# A minibinder against fibrinogen C domain-containing protein 1

Let's begin with a phenylalanine. It sat in a helix of our target, the fibrinogen C-terminal domain of fibrinogen C domain-containing protein 1 from Macaca fascicularis, in a site that mixed aromatic rings with charged side chains. Facing it was a 67-residue, three-helix minibinder.

The target sequence: CATGSRPRDCLDVLLSGQQDDGIYSVFPTHYPAGFQVYCDMRTDGGGWTVFQRREDGSVNFFRGWDAYRDGFGRLTGEHWLGLKRIHALTTQTAYELHVDLEDFDNGTAYARYGSFGVGLFSVDPEEDGYPLTVADYSGTAGDSLLKHSGMRFTTKDRDSDHSENNCAAFYRGAWWYRNCHTSNLNGQYLRGAHTSYADGVEWSSWTGWQYSLKFSEMKIRPVR

The starting binder: QNKSPQDYYNMASPELQAEFQRRLEEFLKKVEEAKKAGLSTEEYQKRLIELEDEFEKYIEKFVKKVQ

Computed backbone of the complex, before any changes:
């Protein structure tokens, strides 16, 4: 088994022989106390560590910095793993990102990024705002994340965007906003088409800025 | 401080509301035209970013007018 009883992420869990989706403990190299994650063992050969899921609107995603740093929600449902944990995972080795999306008409799409991380070059990632590194798009959803590469994470109570207005407060979410976004997966769960602008669970290259998605899931795996 | 573009729209005069709707419709039409134009993935992404940036600049001006 890879790493025995101390897997570093969901790929290690898979390689140890665990093939079921579910909750597992992982112990990143620089986070020895470990934490629990949801592992997706089905998508494209499995081994994906999930850090974000939207599916039913049951969890409030309009939260402040401390919540986005530390994580919130339920691993078996809607959740955000926490920037500190995402940082711990993505600084172990090179990671890729997979984003799964569903609309309310049973349509699906995905985006894949061959390079992903938060705070990868930071001495103090929280002080630096957990800057996004993302590159190498492929998929069916179109790219709605590369615009955000290099941006710091913004919440309603900590503004690091390039706008005169706090983008998180404006679009009721939390993201690596610029001025402001082409994706807003932590936005309001508005259940499909909506008349307000850009404040839903959005992936603009696929469904635009006035359609709030039914499902989103962001997950990471080491690059082979 | 937690006002959205919709909140500002609701505070705006009928004339400003009409302008906002026209500008939103123009923006969305340009996005649809870009989807249909047969652009490469890179060209389409660049076009979407340009359109979103332009509309956000308008929204900033709109917010100032309503305040």
């Amino acid at each position: 088994c890879a790493t025995g009883s101390r897997p570093r992420d969901c790929l290690d869990v898979l390689l140890s022989g665990q093939q079921d989706d579910g909750i597992y403990s992982v112990f990143p190299t620089h986070y020895p106390a470990g934490f629990q994650v949801y592992c997706d063992m089905r998508t494209d050969g499995g081994g994906w560590t999930v850090f974000q899921r939207r599916e039913d609107g049951s969890v409030n995603f309009f939260r402040g910095w401390d919540a986005y740093r530390d994580g919130f929600g339920r691993l078996t449902g809607e959740h955000w793993l926490g920037l500190k944990r995402i940082h711990a995972l993505t600084t172990q080795t090179a990671y890729e990102l997979h984003v799964d999306l569903e609309d309310f008409d049973n349509g699906t799409a995905y985006a894949r990024y061959g390079s992903f991380g938060v705070g990868l070059f930071s001495v103090d990632p929280e002080e630096d705002g957990y800057p996004l590194t993302v590159a190498d798009y492929s998929g069916t959803a179109g790219d709605s994340l590369l615009k955000h590469s290099g941006m710091r994470f913004t919440t309603k109570d900590r503004d690091s965007d390039h706008s005169e207005n706090n983008c998180a407060a404006f679009y009721r979410g939390a993201w690596w906003y610029r001025n402001c976004h082409t994706s807003n997966l932590n936005g309001q769960y508005l259940r499909g088409a909506h008349t307000s602008y850009a404040d839903g669970v959005e992936w603009s290259s696929w469904t635009g800025w006035q359609y709030s998605l039914k499902f989103s899931e962001m997950k990471i795996r080491p690059v082979r | 401080q937690n006002k959205s573009p919709q909140d500002y729209y609701n505070m705006a005069s009928p004339e400003l509301q009409a302008e906002f709707q026209r500008r939103l419709e123009e923006f969305l039409k340009k996005v649809e035209e870009a989807k249909k134009a047969g652009l490469s993935t890179e060209e389409y992404q660049k076009r979407l970013i340009e359109l979103e940036d332009e509309f956000e600049k308008y929204i900033e001006k709109f917010v100032k007018k309503v305040q």

Every structure and binding change here was predicted by computation, not observed. Each round edited the parent sequence, meaning the best design up to that point. Edits were always in the binder, and any residue numbered above 67, including that phenylalanine, F170, belonged to the target.

## Round 1: Y8V

Binder Y8, in the first helix, rested against target F170. Placed in the parent sequence, Y8V left predicted binding about where it was, and was not kept. Valine only grazed F170, while binder N2 gained contacts with target F62, K156 and A169. The tyrosine ring was apparently replaceable.

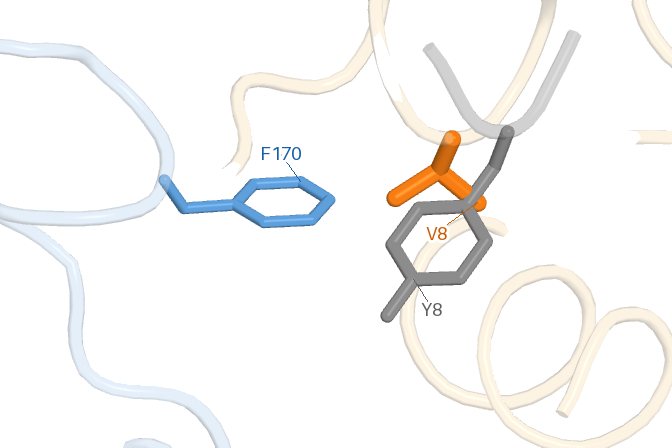
Y8V beside target F170, with the old side chain gray, the new one orange and the target blue. Throughout, dashed lines are the polar contacts of just the one model drawn; the text counts only contacts that most of the models share.

## Round 2: E52H and E56D

Both glutamates sat in the third helix. E52 formed a salt bridge with K147, hydrogen-bonded to the backbone of C180 and H181, and lay against W209. E56 hydrogen-bonded to Y171 and touched N179 and C180.

The predicted consequence was weakened binding. The variant could not be placed reliably, so its contacts were unknown. Histidine removed a negative charge and aspartate shortened a side chain's reach; either could have mattered.

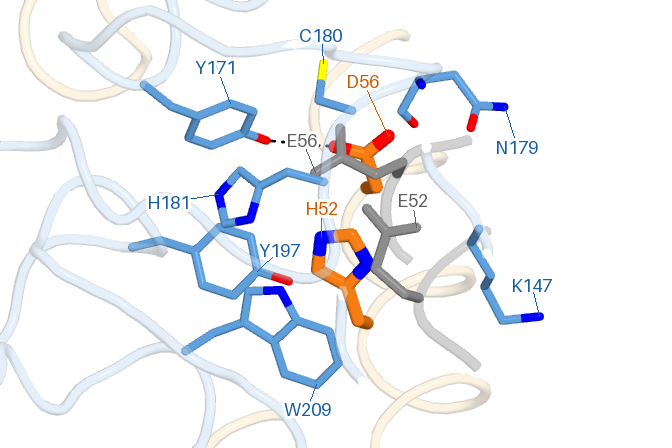
E52H and E56D near target K147, Y171, C180 and W209.

## Round 3: I49W and E56W

In the same helix, I49 leaned on K147, while E56 held its bond to Y171. In the double tryptophan variant, the modelled interaction was weakened. No dependable structure emerged. Bulky rings may have crowded this face, though neither edit was tested alone.

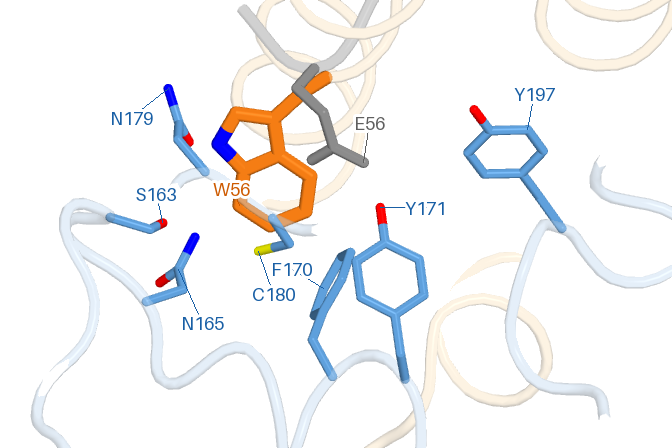
E56W amid target F170, Y171, N179, C180 and Y197.

## Round 4: T41I and V63E

At opposite ends of the third helix, T41 touched Y137 and V63 touched F170. The computed outcome was a greatly destabilized complex, with no trustworthy geometry. A carboxylate is costly to bury against an aromatic ring, which made V63E a suspect, but T41I could have contributed.

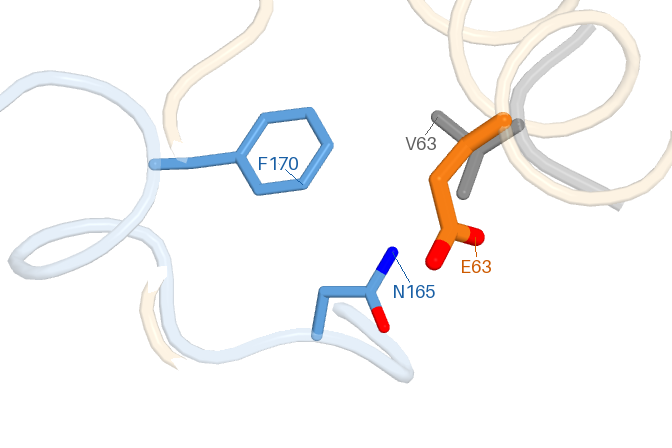
V63E with target N165 and F170.

## Round 5: S4L and K35H

S4, in the binder's opening loop, brushed F170 and R172, and K35, in the second helix, brushed W206. Between this variant and the parent sequence, the predicted advantage went to the parent. The variant's placement was uncertain, and such faint original contacts did not explain the loss.

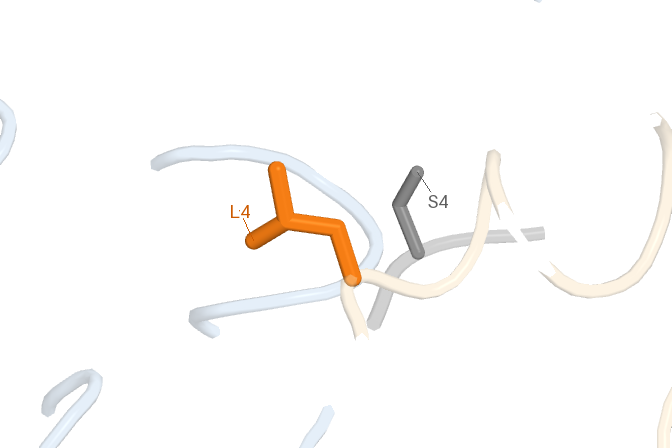
S4L, with the old binder superimposed on the new pose.

## Round 6: E52H

Here histidine alone replaced the glutamate linking K147 to the backbone of C180 and H181. In the parent sequence, E52H shifted predicted binding unfavorably. There was no reliable structure to inspect, but this edit was evidently enough to do harm, probably because histidine could not supply a carboxylate's charge and paired acceptor oxygens.

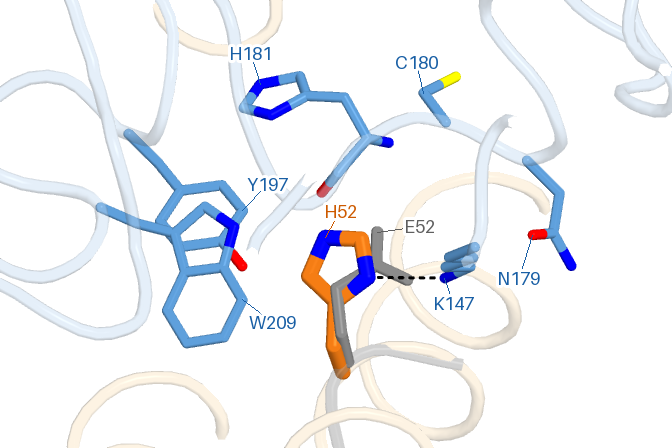
E52H among target K147, C180, H181 and W209.

## Round 7: K3M

K3, in the opening loop, made only glancing contact with F170. The consequence of K3M was preserved binding in the prediction, and the parent stayed. Methionine was just as peripheral, and the salt bridge from binder D7 to R172 disappeared without evident cost.

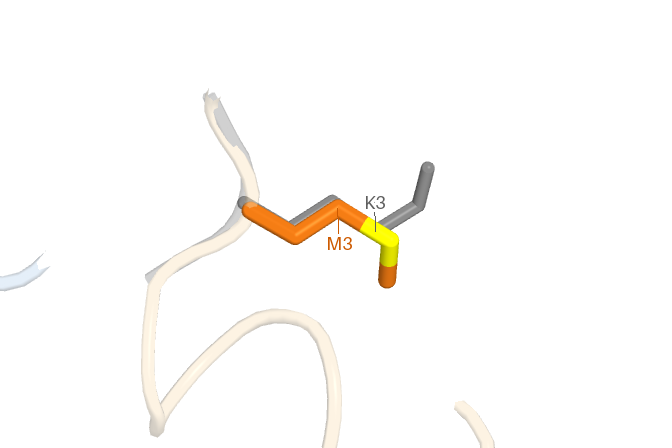
A close view of K3M in the binder.

## Round 8: S4L and E52V

S4 lay at the fringe of F170 and R172, while E52 paired with K147. In this variant, the computed interaction was weakened, and the binder's position was unresolved. Valine's side chain could form neither salt bridge nor hydrogen bond, a plausible cause, although S4L had also appeared in an unfavorable pair.

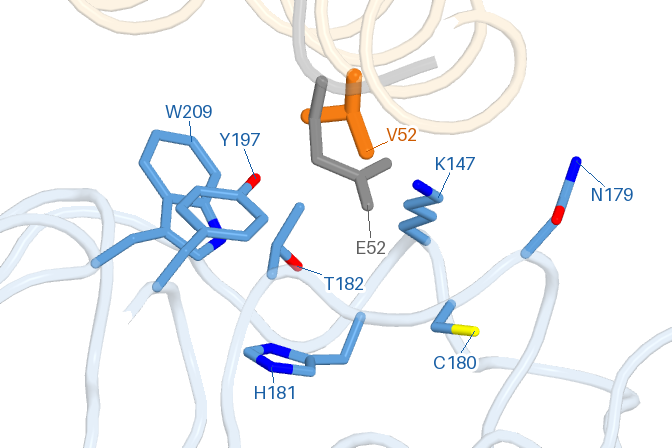
E52V surrounded by target K147, C180, H181, T182 and W209.

## Round 9: E52N and E56Q

Amides replaced the two glutamates that reached K147 and Y171. The predicted outcome was a destabilized complex, again without a dependable structure. Amides can still hydrogen-bond, so polarity alone seemed insufficient. Either lost charge, or the shorter reach at position 52, may have been responsible.

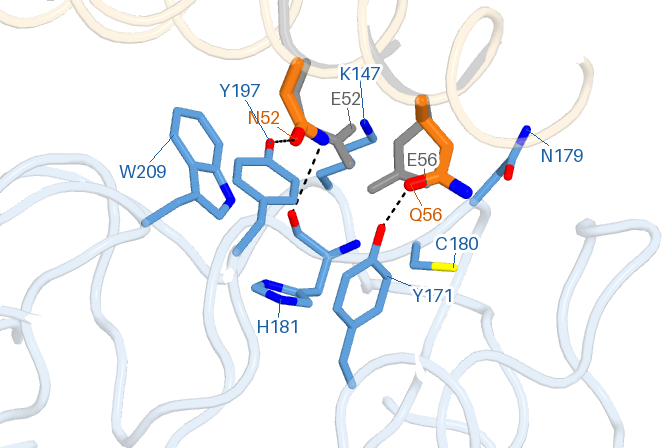
E52N and E56Q with target K147, Y171, N179 and C180.

## Round 10: L28H

L28, in the second helix, scarcely reached Q210 in a target loop. Against the parent sequence, still the starting design, the predicted advantage went to L28H, which became the new parent.

Histidine settled against Q210 and hydrogen-bonded to it. Binder L24 also met Q210, and L48 met W209. A polar ring probably suited the glutamine's amide, to which leucine offered no hydrogen bond.

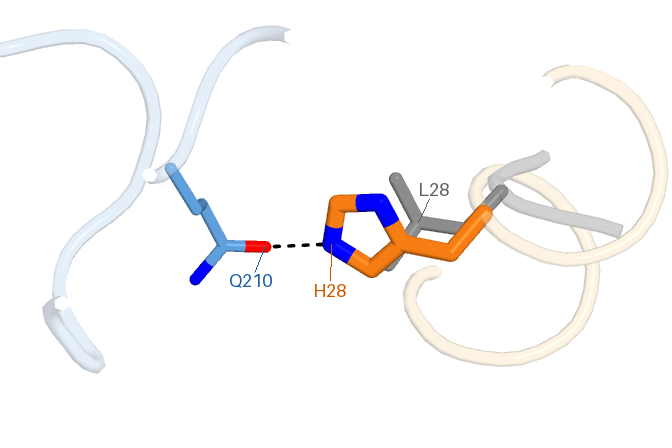
L28H next to target Q210.

## Round 11: Q45Y

Q45, in the third helix, lay against D143 and hydrogen-bonded to it. Introducing Q45Y shifted modelled binding unfavorably, and the edit was dropped. Tyrosine touched G142, D143 and S205 but lost the hydrogen bond, and binder L24, T41 and Y44 each lost packing. The large ring may have nudged the binder out of its seat.

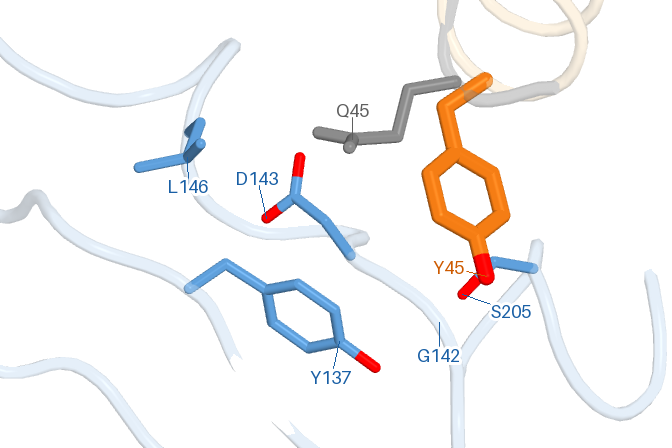
Q45Y near target Y137, G142, D143 and S205.

## Round 12: K3I and Y8R

In this parent, both K3 and Y8 merely skimmed F170. The computed consequence of the pair was weakened binding. I3 remained marginal, R8 found no lasting partner, and the bridge from D7 to R172 was among the contacts lost. Since both positions had tolerated uncharged replacements, arginine may have been unwelcome near R172, but the edits were not separated.

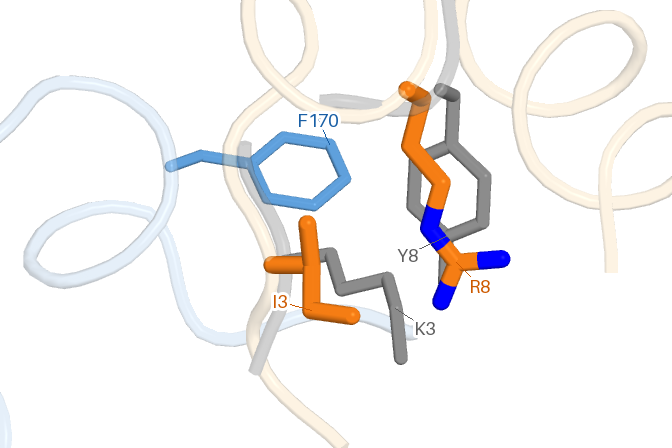
K3I and Y8R with target F170.

## Round 13: P5V and H28L

P5, in the first helix, sat against F170 and Y171, and H28 held its hydrogen bond to Q210. In this variant, the predicted interaction was greatly strengthened, and both edits were carried forward.

V5 kept both aromatic contacts and added a backbone-to-backbone hydrogen bond with F170. Binder S4 closed in on F170 and R172, while L28 gave up the bond to Q210. Notice that H28L restored the starting residue, leaving P5V as the only difference from the start, so it earned the credit. Proline lacks a backbone NH, and valine probably helped by supplying one while remaining hydrophobic.

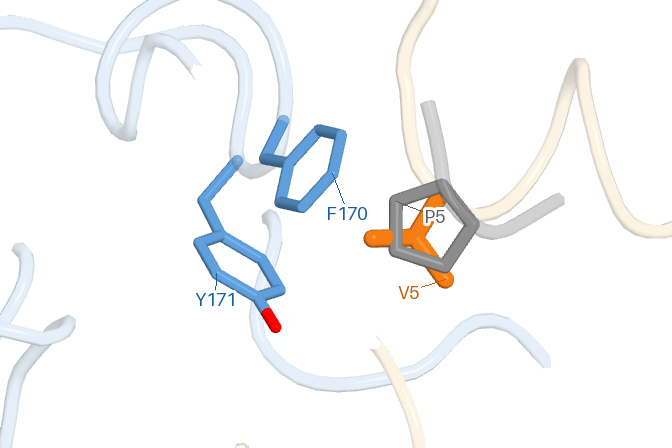
P5V against target F170 and Y171.

## Round 14: N2Q and K3P

In the opening loop, N2 now lightly touched K156, A169 and R172, and K3 brushed A169 and F170. The modelled outcome was a slightly stabilized complex, and this variant became the parent.

Q2 hydrogen-bonded to the backbone of K156, rested on A169, and bonded to R172 through its own backbone. P3 stayed at the margin. Glutamine's longer reach or proline's stiffness may have helped; neither was tested alone.

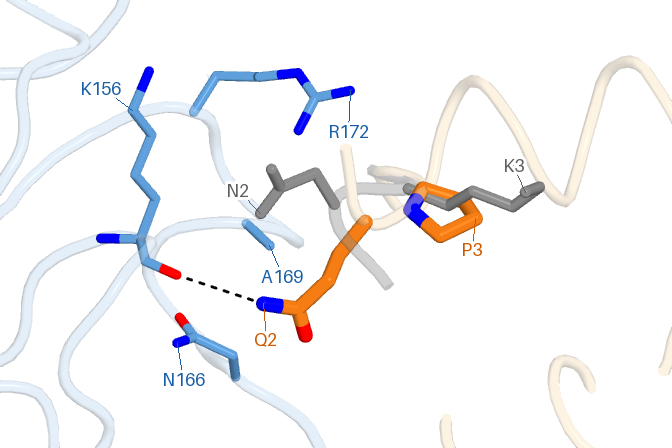
N2Q and K3P beside target K156, N166, A169 and R172.

## Round 15: Q45H

In this parent, Q45 touched D143 without a hydrogen bond. Q45H against the parent sequence was a predicted tie, so glutamine stayed. Histidine contacted Y137, G142 and D143 and bonded to the backbone of D143, but binder Q2 and D7 lost their bonds to R172. Gains and losses may have cancelled.

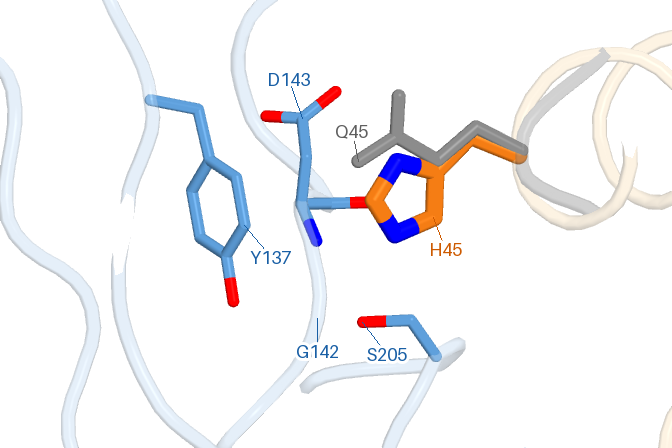
Q45H among target Y137, G142, D143 and S205.

## N2Q, K3P and P5V together

The best design came from round 14: QQPSVQDYYNMASPELQAEFQRRLEEFLKKVEEAKKAGLSTEEYQKRLIELEDEFEKYIEKFVKKVQ

It differed from the start by N2Q, K3P and P5V, and was predicted to bind far better, with a confidently modelled interface.

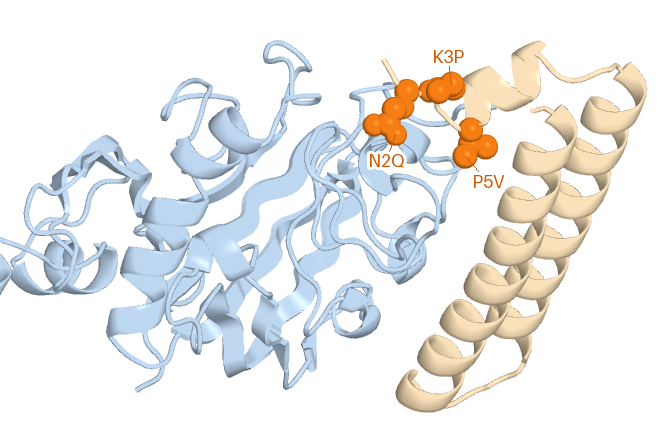
The whole final complex, with the target pale blue, the binder pale orange and side chains that differ from the start as orange spheres.

## What the predictions favored

So what did this target want? Beside F170, the predictions favored a hydrophobic residue with a free backbone NH at binder position 5, valine rather than proline. Glutamine at 2 with proline at 3 added a little. Histidine at 28 helped opposite Q210, though it was never combined with V5.

Along the third helix, they favored keeping glutamate at 52, facing K147 and the backbone of C180. Glutamate at 56 also looked worth keeping, although it was only changed in pairs. Around these, binder L24, F27, V31, L48, F55 and I59 covered Y197 and W209, a hydrophobic patch that no edit tested, and V63 met F170.

The predictions argued against removing the carboxylate at 52 and against tyrosine at 45, where glutamine or histidine served. More tentatively, from paired edits, they disfavored tryptophans at 49 and 56, leucine at 4, and new charges at 8 or 63, beside the phenylalanine where we began.